The target is a YopX protein domain-containing protein from the Bacillus cereus group: MRVNYRVWDKENNKWFKPTYEAYKGNLEELLLTANGDLVLRTIDGITHESSFPNRFEKVVFTGLLILKDGIEVAEKDIVHIVGVIPGVEMNDVGIVKFIDGSWMIEKIDGSNGWDLFQEGVEVEVIGNVFENPDLLKY

The starting binder is a nanobody (VHH) of 118 residues: EVQLVESGGGLVQAGGSLRLSCAASGFISSISLSGWYRQAPGKQRVVVASITRRAYTMYPDSVKGRFTISRDNAKNTVYLQMNSLKPEDTAVYYCAKLVANEYMEYHWGQGTQVTVSS

This is the structural model for those sequences.
């Protein structure tokens, strides 16, 4: 099983991208230890995330592919779920979170919502909490 | 390249109405969200309406019931109907479209001025 993730850099307000230009003094990459800790590697060496505790936020991809857009749904994505199953109509916007052992779409007000993985629905990514915080202000 | 062009701004008396339009040149298959934002002088740009690909609409309380976002897919155009306008609605209004890709890229229009006189 492959763990897929990305890292938000709160200092620079963007997704972390590695730089592999050590010959120019530009080496920066994040590594994940076996315990799940982040380690920053630069030309000067290796530094554990404990030295920058508020800089990085690790975000896990859920495995749900939205083929029409060519993207994978990730933790803390803002999504629109639409669907009809017997006795239930779904038309909600919420945030993707891992709650009680499963991936959920939690409504913006923090109440419980819908399972992310279910039949008979469509899920569309309309942003995420990092790049689109304005979507949380409704 | 997609360009967004707003129209319909202008000067209007308090209590009046305006309808803004946002036409997009070209086709973007991955637009997940279209919206209207406004920016008053010296203030931050804020959202005033959003509409998803599946027509879910969202409004902040300050405009709810007065503003309505809609679209005409055949014309590739998004509208903002603004009713019961107040002087505090005076701002530059921007159209935005969010492309659902790994960058969650916004495309912005040039803006159109709305001035509501008391």
């Amino acid at each position: 099983m492959r763990v897929n993730y990305r890292v938000w850099d709160k200092e620079n307000n963007k997704w972390f991208k590695p730089t592999y230009e050590a010959y120019k003094g530009n080496l920066e990459e994040l590594l994940l230890t076996a315990n799940g800790d982040l380690v920053l590697r630069t030309i000067d060496g290796i530094t554990h995330e404990s030295s920058f505790p508020n800089r990085f936020e690790k975000v896990v991809f859920t495995g749900l592919l939205i083929l029409k857009d060519g993207i994978e749904v990730a933790e803390k994505d803002i999504v629109h779920i639409v669907g009809v199953i017997p006795g239930v109509e779904m038309n909600d916007v919420g945030i993707v979170k891992f709650i009680d052992g499963s991936w959920m779409i939690e409504k913006i007000d923090g109440s419980n919502g819908w399972d992310l993985f279910q039949e008979g629905v469509e899920v569309e990514v309309i942003g995420n909490v990092f790049e689109n915080p304005d979507l949380l202000k409704y | 390249e997609v360009q967004l062009v707003e129209s319909g701004g202008g000067l209007v008396q308090a209590g009046g109405s305006l309808r803004l339009s946002c036409a997009a040149s070209g086709f973007i298959s991955s637009i997940s969200l279209s919206g209207w934002y406004r920016q008053a002088p010296g203030k931050q740009r804020v959202v005033v309406a959003s509409i998803t690909r599946r027509a879910y609409t969202m409004y902040p309380d300050s405009v709810k019931g007065r503003f309505t976002i809609s679209r005409d897919n055949a014309k590739n155009t998004v509208y903002l109907q603004m009713n019961s306008l107040k002087p505090e609605d005076t701002a530059v209004y921007y159209c935005a479209k969010l492309v659902a890709n790994e960058y969650m890229e916004y495309h912005w229009g040039q803006g159109t001025q709305v001035t509501v006189s008391s």

Residues are numbered sequentially along each chain, without an antibody numbering scheme. All structures here are predictions, and effects on binding are computed from their interfaces rather than measured.

The site combines nonpolar surface with a cluster of charges. The target's I126 lies against the binder's S32, T52 and L98, bringing together all three binding loops, CDR1, CDR2 and CDR3. CDR2 also covers the target's H80, V82, N91 and V93, and its arginines meet the target's acidic D69, E122 and E124, close to the positive K68. CDR3 reaches the target's E131 and N132, while the nanobody framework rests against the target's D134 and Y138.

## Design 1: Y59->F

The change Y59->F, in CDR2, is predicted to leave the stability of the complex about the same. The tyrosine only grazes the target's Y138, and phenylalanine does likewise. Elsewhere, the binder's L33 picks up contact with the target's I126. Replacing tyrosine with phenylalanine removes just a hydroxyl, and this one appears to do little for the interface. The starting design remains the best design so far.

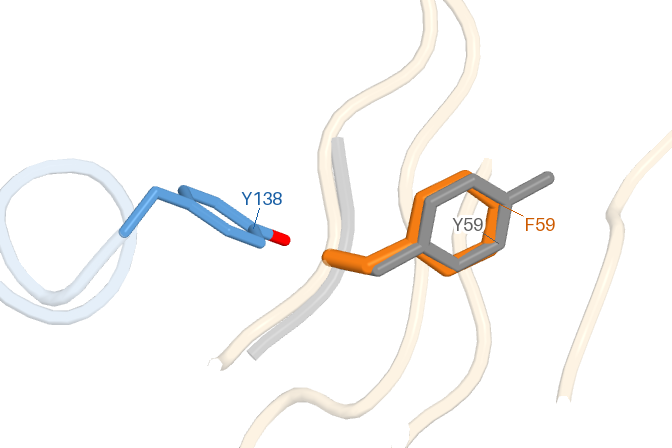
Y59->F beside the target's Y138, with the old side chain in gray, the new one in orange and the target in blue. In every panel, a dashed line is a polar contact in that particular model; the text counts only contacts that most of the models share.

## Design 2: R54->S

R54->S, also in CDR2, is predicted to destabilize the complex. Arginine lies across the target's H80 and V82 and forms salt bridges with E122 and E124, although it also approaches the like charge of K68. Serine offers only a hydrogen bond to the target's E124. The binder's neighboring R53 trades its packing against that glutamate for a backbone hydrogen bond.

An arginine supplies both a charge and a long stem that can cover a surface. Serine gives up both at once, so this comparison cannot say which matters more. The change is dropped.

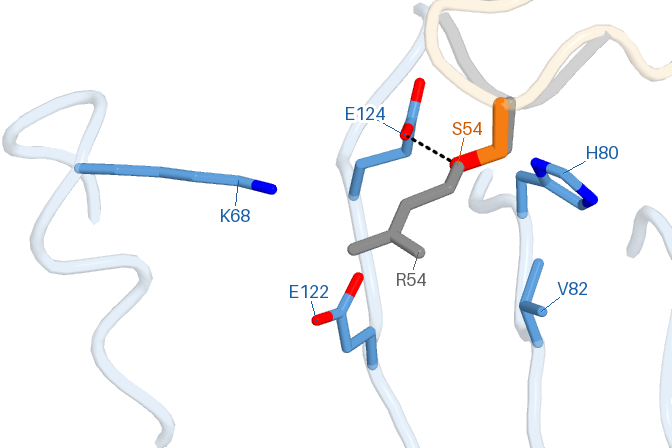
R54->S among the target's K68, H80, V82, E122 and E124.

## Design 3: A100->H

With A100->H in CDR3, predicted stability is essentially unchanged. Alanine rests against the target's D69, whereas the larger histidine lies against I71. The rest of the loop adjusts: the binder's E102 gains a salt bridge to the target's K17, and M104 exchanges contact with the target's V125 for I126, adding a backbone hydrogen bond to E131. Meanwhile, the binder's S32 loses its hydrogen bond to the target's V125 backbone. Gains and losses plausibly cancel, and alanine stays.

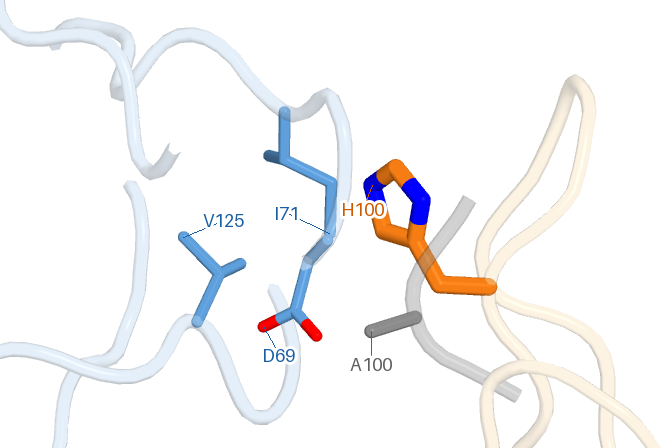
A100->H near the target's D69, I71 and V125.

## Design 4: R54->L + A100->T

Together, R54->L + A100->T are predicted to destabilize the complex. Leucine is large enough to lie against the target's V82 and E122, but it cannot form arginine's salt bridges and no longer covers H80. In CDR3, threonine only brushes the target's D69, I71 and V125, where alanine sits against D69. Both positions give something up, so the cost cannot be assigned to either alone. Neither change is kept.

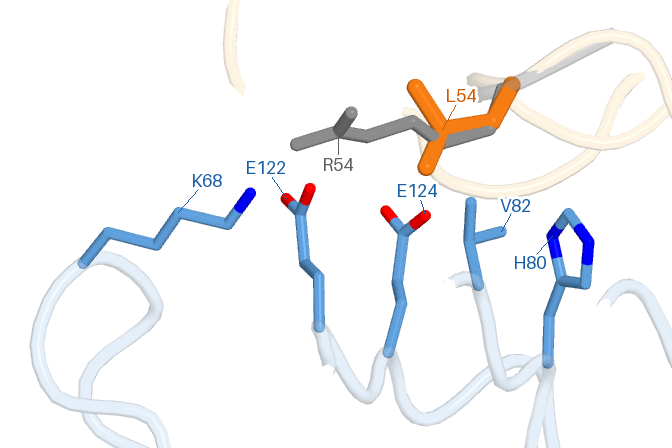
R54->L with the target's K68, H80, V82, E122 and E124.

## Design 5: Y103->F

Y103->F, in CDR3, makes no appreciable difference to predicted stability. The tyrosine has only glancing contact with the target's K17 and E131, and phenylalanine retains a light touch on E131. The binder's L33 also gains contact with the target's I126. With the ring so loosely engaged in this pose, its hydroxyl probably has little to contribute. The best design so far keeps its tyrosine.

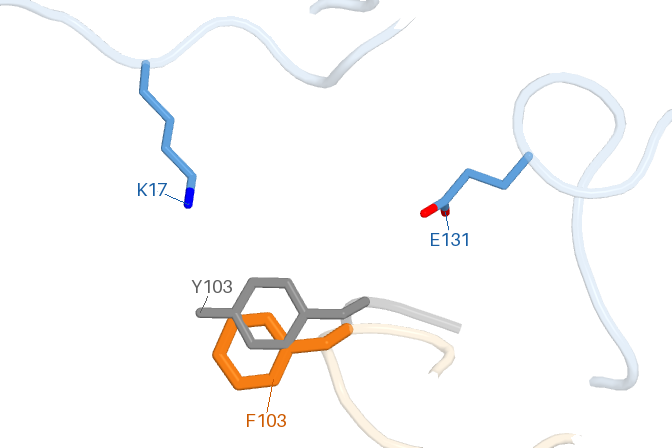
Y103->F near the target's K17 and E131.

## Design 6: L33->W + M58->F

The pair L33->W + M58->F is predicted to destabilize the complex severely. Before the changes, L33 in CDR1 sits against the target's L135, and M58 in CDR2 against the target's V93 and Y138. Afterward the binder cannot be placed reliably on the target, so there are no new contacts to interpret. Bulky, rigid rings may not fit where leucine and flexible methionine do, though either change or both could be responsible. Both are discarded.

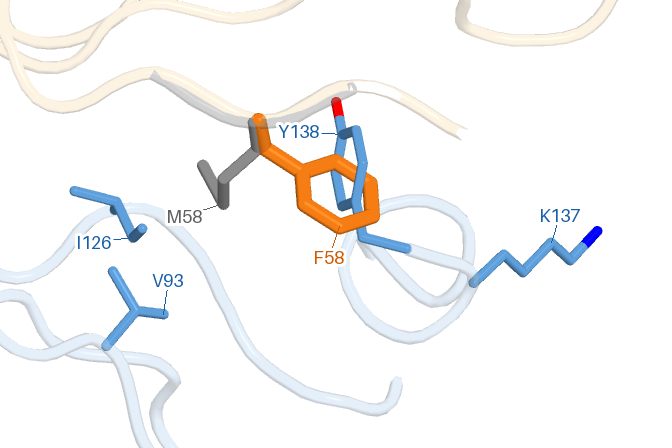
M58->F, with the variant laid onto the earlier design's pose, beside the target's V93, I126, K137 and Y138.

## Design 7: Y56->F

The modelled complex is about as stable with Y56->F as without it. This CDR2 tyrosine covers the target's H80, N91 and V93, and phenylalanine covers the same patch along with D92. Here the residue is well within the interface, yet the hydroxyl is still dispensable, which suggests that the ring does the work. With no clear gain, Y56 stays.

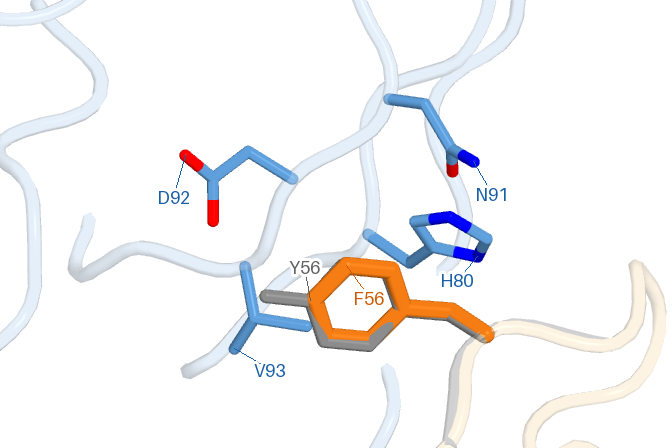
Y56->F against the target's H80, N91, D92 and V93.

## Design 8: A100->S

A100->S is predicted to be neutral for the complex. Serine preserves alanine's contact with the target's D69 and adds a hydrogen bond to the backbone of V125, while the binder's S32 loses its packing against the target's I126. A new hydrogen bond need not be a net gain, because its partners must give up bonds to water, and that may apply here. The starting design is still the best design so far.

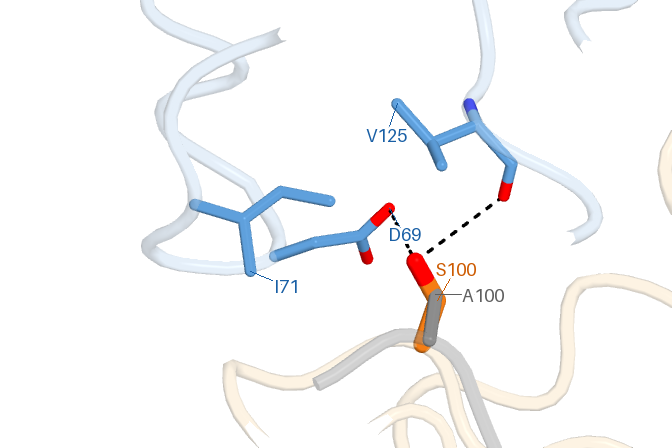
A100->S beside the target's D69, I71 and V125.

## Design 9: S32->V + R54->K

Together, S32->V + R54->K are predicted to stabilize the complex. In CDR1, valine gives up serine's hydrogen bond to the target's V125 backbone but keeps the contact with I126, now setting one nonpolar side chain against another. In CDR2, lysine retains the salt bridge to the target's E122 and lies along V82, E122 and E124. It loses arginine's contact with H80 and the bridge to E124, and remains near the target's K68.

A closer hydrophobic match to the target's I126 is one plausible explanation, and the fit of the lysine stem is another, but neither change is tested alone. Both are carried forward in the new best design so far.

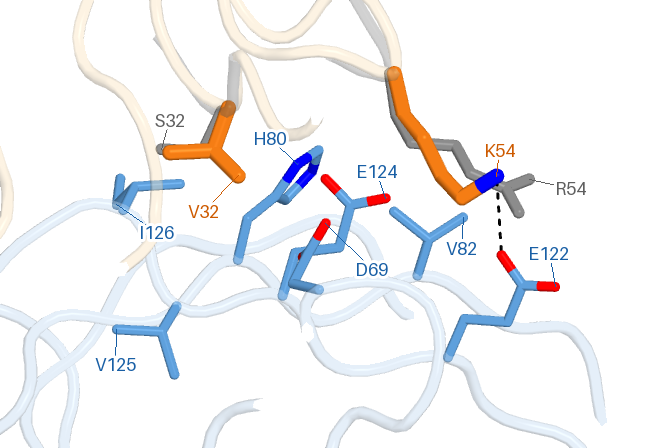
S32->V + R54->K with the target's D69, H80, V82, E122, E124, V125 and I126.

## Design 10: Y106->F

Y106->F, in CDR3, is predicted to destabilize the complex. The tyrosine rests against the target's N132 and hydrogen bonds to it, whereas phenylalanine hardly reaches it. The same substitution is neutral at binder positions 56, 59 and 103. The likely difference is that this hydroxyl has a partner on the target, so removing it takes away a useful interaction. Y106 is retained.

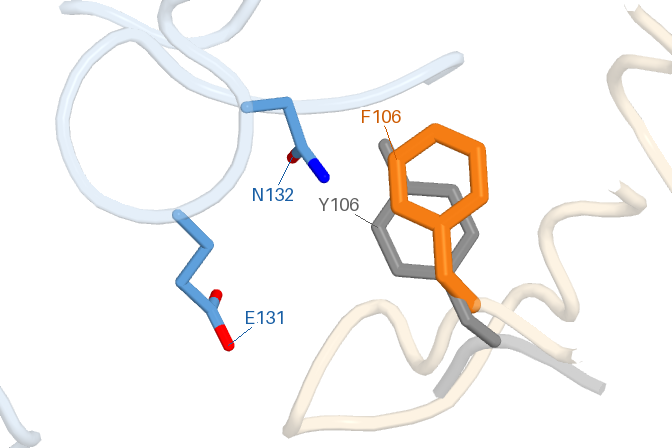
Y106->F next to the target's E131 and N132.

## Design 11: M58->Y + Y103->Q

For M58->Y + Y103->Q, the prediction is a strongly destabilized complex. Like methionine, the new tyrosine contacts the target's Y138, and it also lies against K137 and hydrogen bonds to its backbone. However, the binder's framework residues V47 and P60 both lose contact with that Y138, and the binder's K54 no longer lies against the target's E124. Glutamine at 103 skims the target's W15 and E131, as loosely engaged as the tyrosine it replaces.

A ring at 58 may disturb the surrounding packing. That would agree with design 6, although both designs carry a second change. The pair is rejected.

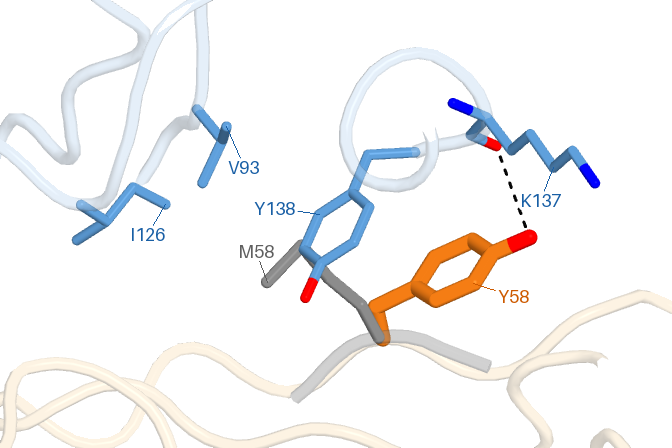
M58->Y among the target's V93, I126, K137 and Y138.

## Design 12: K54->L

Predicted stability holds roughly steady with K54->L. Leucine covers the target's V82, E122 and E124 as lysine does. It loses the salt bridge to E122 but also removes a positive charge from the vicinity of the target's K68. Elsewhere, the binder's S30 meets and hydrogen bonds to the target's D69, and the binder's R53 settles against K68.

A charge at 54 therefore seems dispensable in this background. The result in design 4 may reflect the accompanying threonine, or the different residue at 32. The best design so far keeps K54.

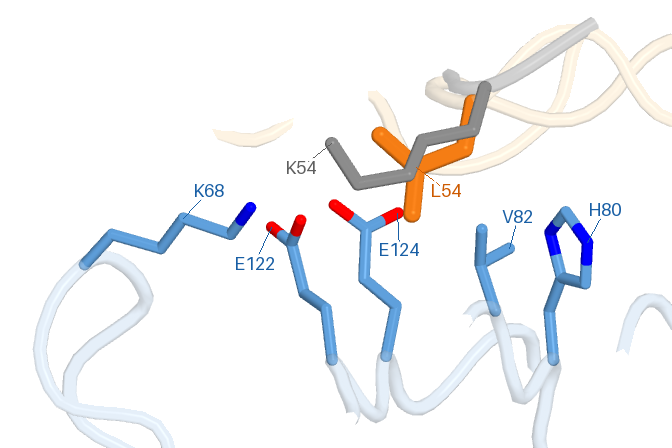
K54->L among the target's K68, H80, V82, E122 and E124.

## Design 13: T52->S + Y59->R

The CDR2 changes T52->S + Y59->R are predicted to destabilize the complex. Threonine hydrogen bonds to the target's H80 and fits against H80 and I126. Serine, one methyl group smaller, loses these contacts and bonds to the target's E124 instead. Arginine at 59, like tyrosine, only grazes the target's Y138.

CDR3 contacts also shift. The binder's L98 and Y103 gain contact with the target's N132 and W15, respectively, while its A100 leaves the target's D69. The binder's E102 swaps a backbone hydrogen bond to the target's R6 for a salt bridge to K17. Losing the threonine looks the likelier cause, but it is not isolated. Neither change is kept.

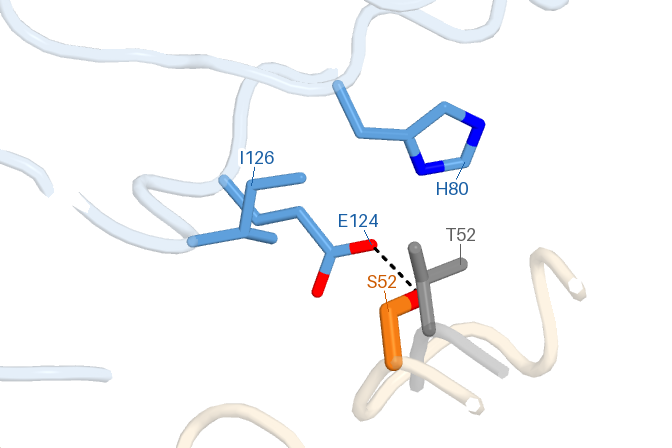
T52->S with the target's H80, E124 and I126.

## Design 14: Y56->H

With Y56->H, the complex is predicted to be destabilized. Histidine still contacts the target's H80 and V93, but replaces tyrosine's packing against N91 with a hydrogen bond. The binder's V47 also gains contact with the target's D134. Since phenylalanine is tolerated at 56, this patch seems to prefer a larger, less polar ring to an added hydrogen bond. Y56 stays.

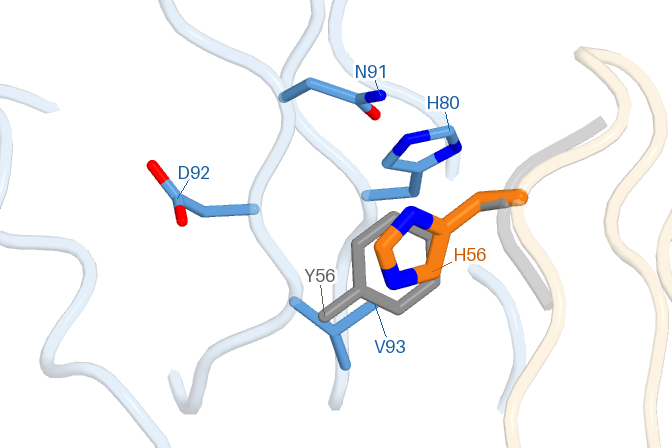
Y56->H against the target's H80, N91, D92 and V93.

## Design 15: L33->H

L33->H, in CDR1, is predicted to destabilize the complex. Leucine contacts the target's L135, and histidine reaches both L135 and I126. These partners are nonpolar, however, and their side chains cannot satisfy the ring's nitrogens, so the broader contact probably comes at a price. The binder also loses the backbone hydrogen bond from E102 to the target's R6, and the contact of M104 with the target's G127. Leucine is retained.

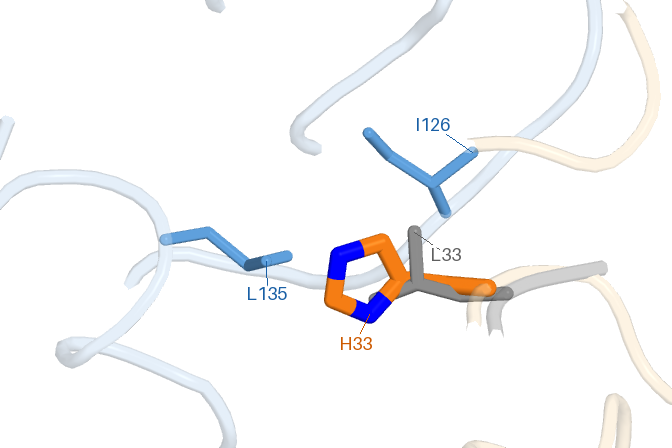
L33->H beside the target's I126 and L135.

## Design 16: E102->W

E102->W, in CDR3, leaves the computed stability much as it is. The backbone hydrogen bond to the target's R6 survives, and the indole ring adds packing against R6 and W15. The binder's Y103 also meets the target's W15, and its S30 hydrogen bonds to the target's D69. The contacts do not explain why these additions bring no clear gain. The change is not carried forward.

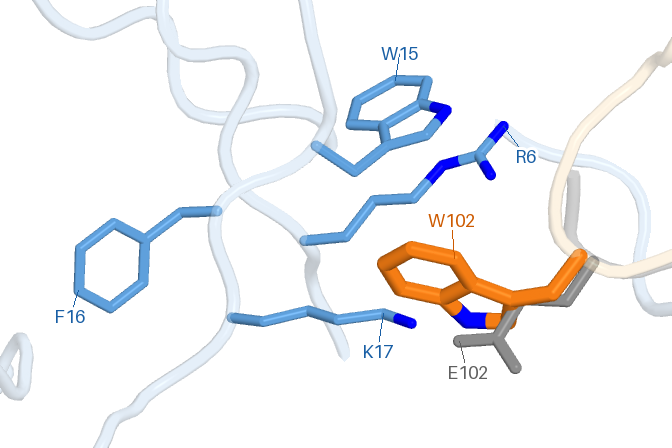
E102->W near the target's R6, W15, F16 and K17.

## Design 17: L98->I

L98->I, in CDR3, is predicted to stabilize the complex. Leucine lies against the target's I126, whereas isoleucine lies against N132. The binder's L33 takes up contact with the target's I126, and its Y103 now rests on the target's W15 and hydrogen bonds to K17.

Isoleucine is the same size as leucine but branches closer to the backbone. The benefit thus probably comes from shape, which may let nearby residues settle more closely onto the target. This becomes the best design so far.

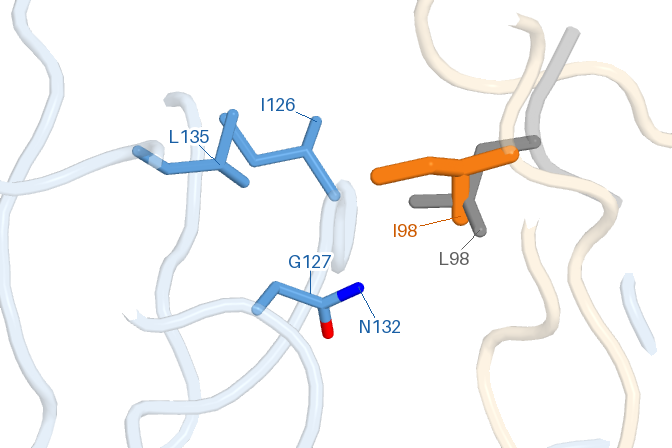
L98->I among the target's I126, G127, N132 and L135.

## Design 18: N101->G

The CDR3 change N101->G is predicted to stabilize the complex. Asparagine and glycine alike only brush the target's I71, so the direct contact offers no explanation. The difference appears at the binder's Y103, which gives up its packing and hydrogen bond with the target's K17, gains contact with K14 and E131, and hydrogen bonds to the backbone of W15. Glycine allows backbone angles that are difficult for other residues, and may let the loop seat this tyrosine more fully. The change is kept.

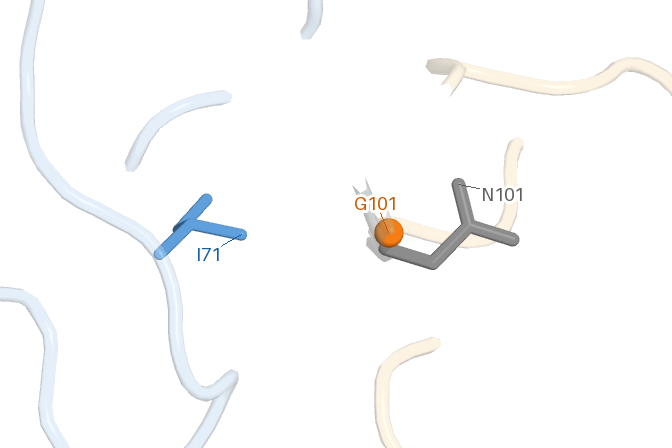
N101->G near the target's I71.

## The resulting binder

The best design overall is design 18, which carries S32->V + R54->K + L98->I + N101->G: EVQLVESGGGLVQAGGSLRLSCAASGFISSIVLSGWYRQAPGKQRVVVASITRKAYTMYPDSVKGRFTISRDNAKNTVYLQMNSLKPEDTAVYYCAKIVAGEYMEYHWGQGTQVTVSS

Its interface is modelled with confidence, and its complex is predicted to be far more stable than that of the starting design.

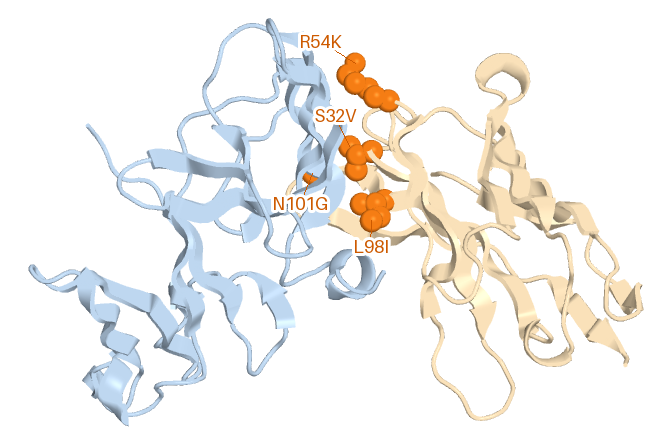
The whole final complex, with the target in pale blue, the binder in pale orange and the side chains that differ from the start as orange spheres.

## What this target wants from a binder

The predictions favor modestly sized nonpolar side chains over the target's I126 and L135, supplied here by the binder's V32 and L33, with isoleucine at 98 against the target's N132. In CDR2, they favor keeping T52 beside the target's H80, tyrosine or phenylalanine at 56, and methionine at 58, alongside the framework's contacts with the target's Y138. Binder position 54 appears to need enough length to cover the target's V82, with lysine and leucine comparable when V32 is present. The binder's R53 pairs with the target's D69 and E124, though it is never varied.

In CDR3, the predictions favor tyrosine at 106, for its hydrogen bond to the target's N132, and glycine at 101, apparently to help seat Y103. Binder positions 59, 100 and 102 tolerate the single changes tried without benefiting.

The predictions argue against histidine at 33 or 56, serine at 54 and phenylalanine at 106. Large rings at 33 or 58 and serine at 52 also look unfavorable, although that evidence, like the support for V32, comes only from paired changes.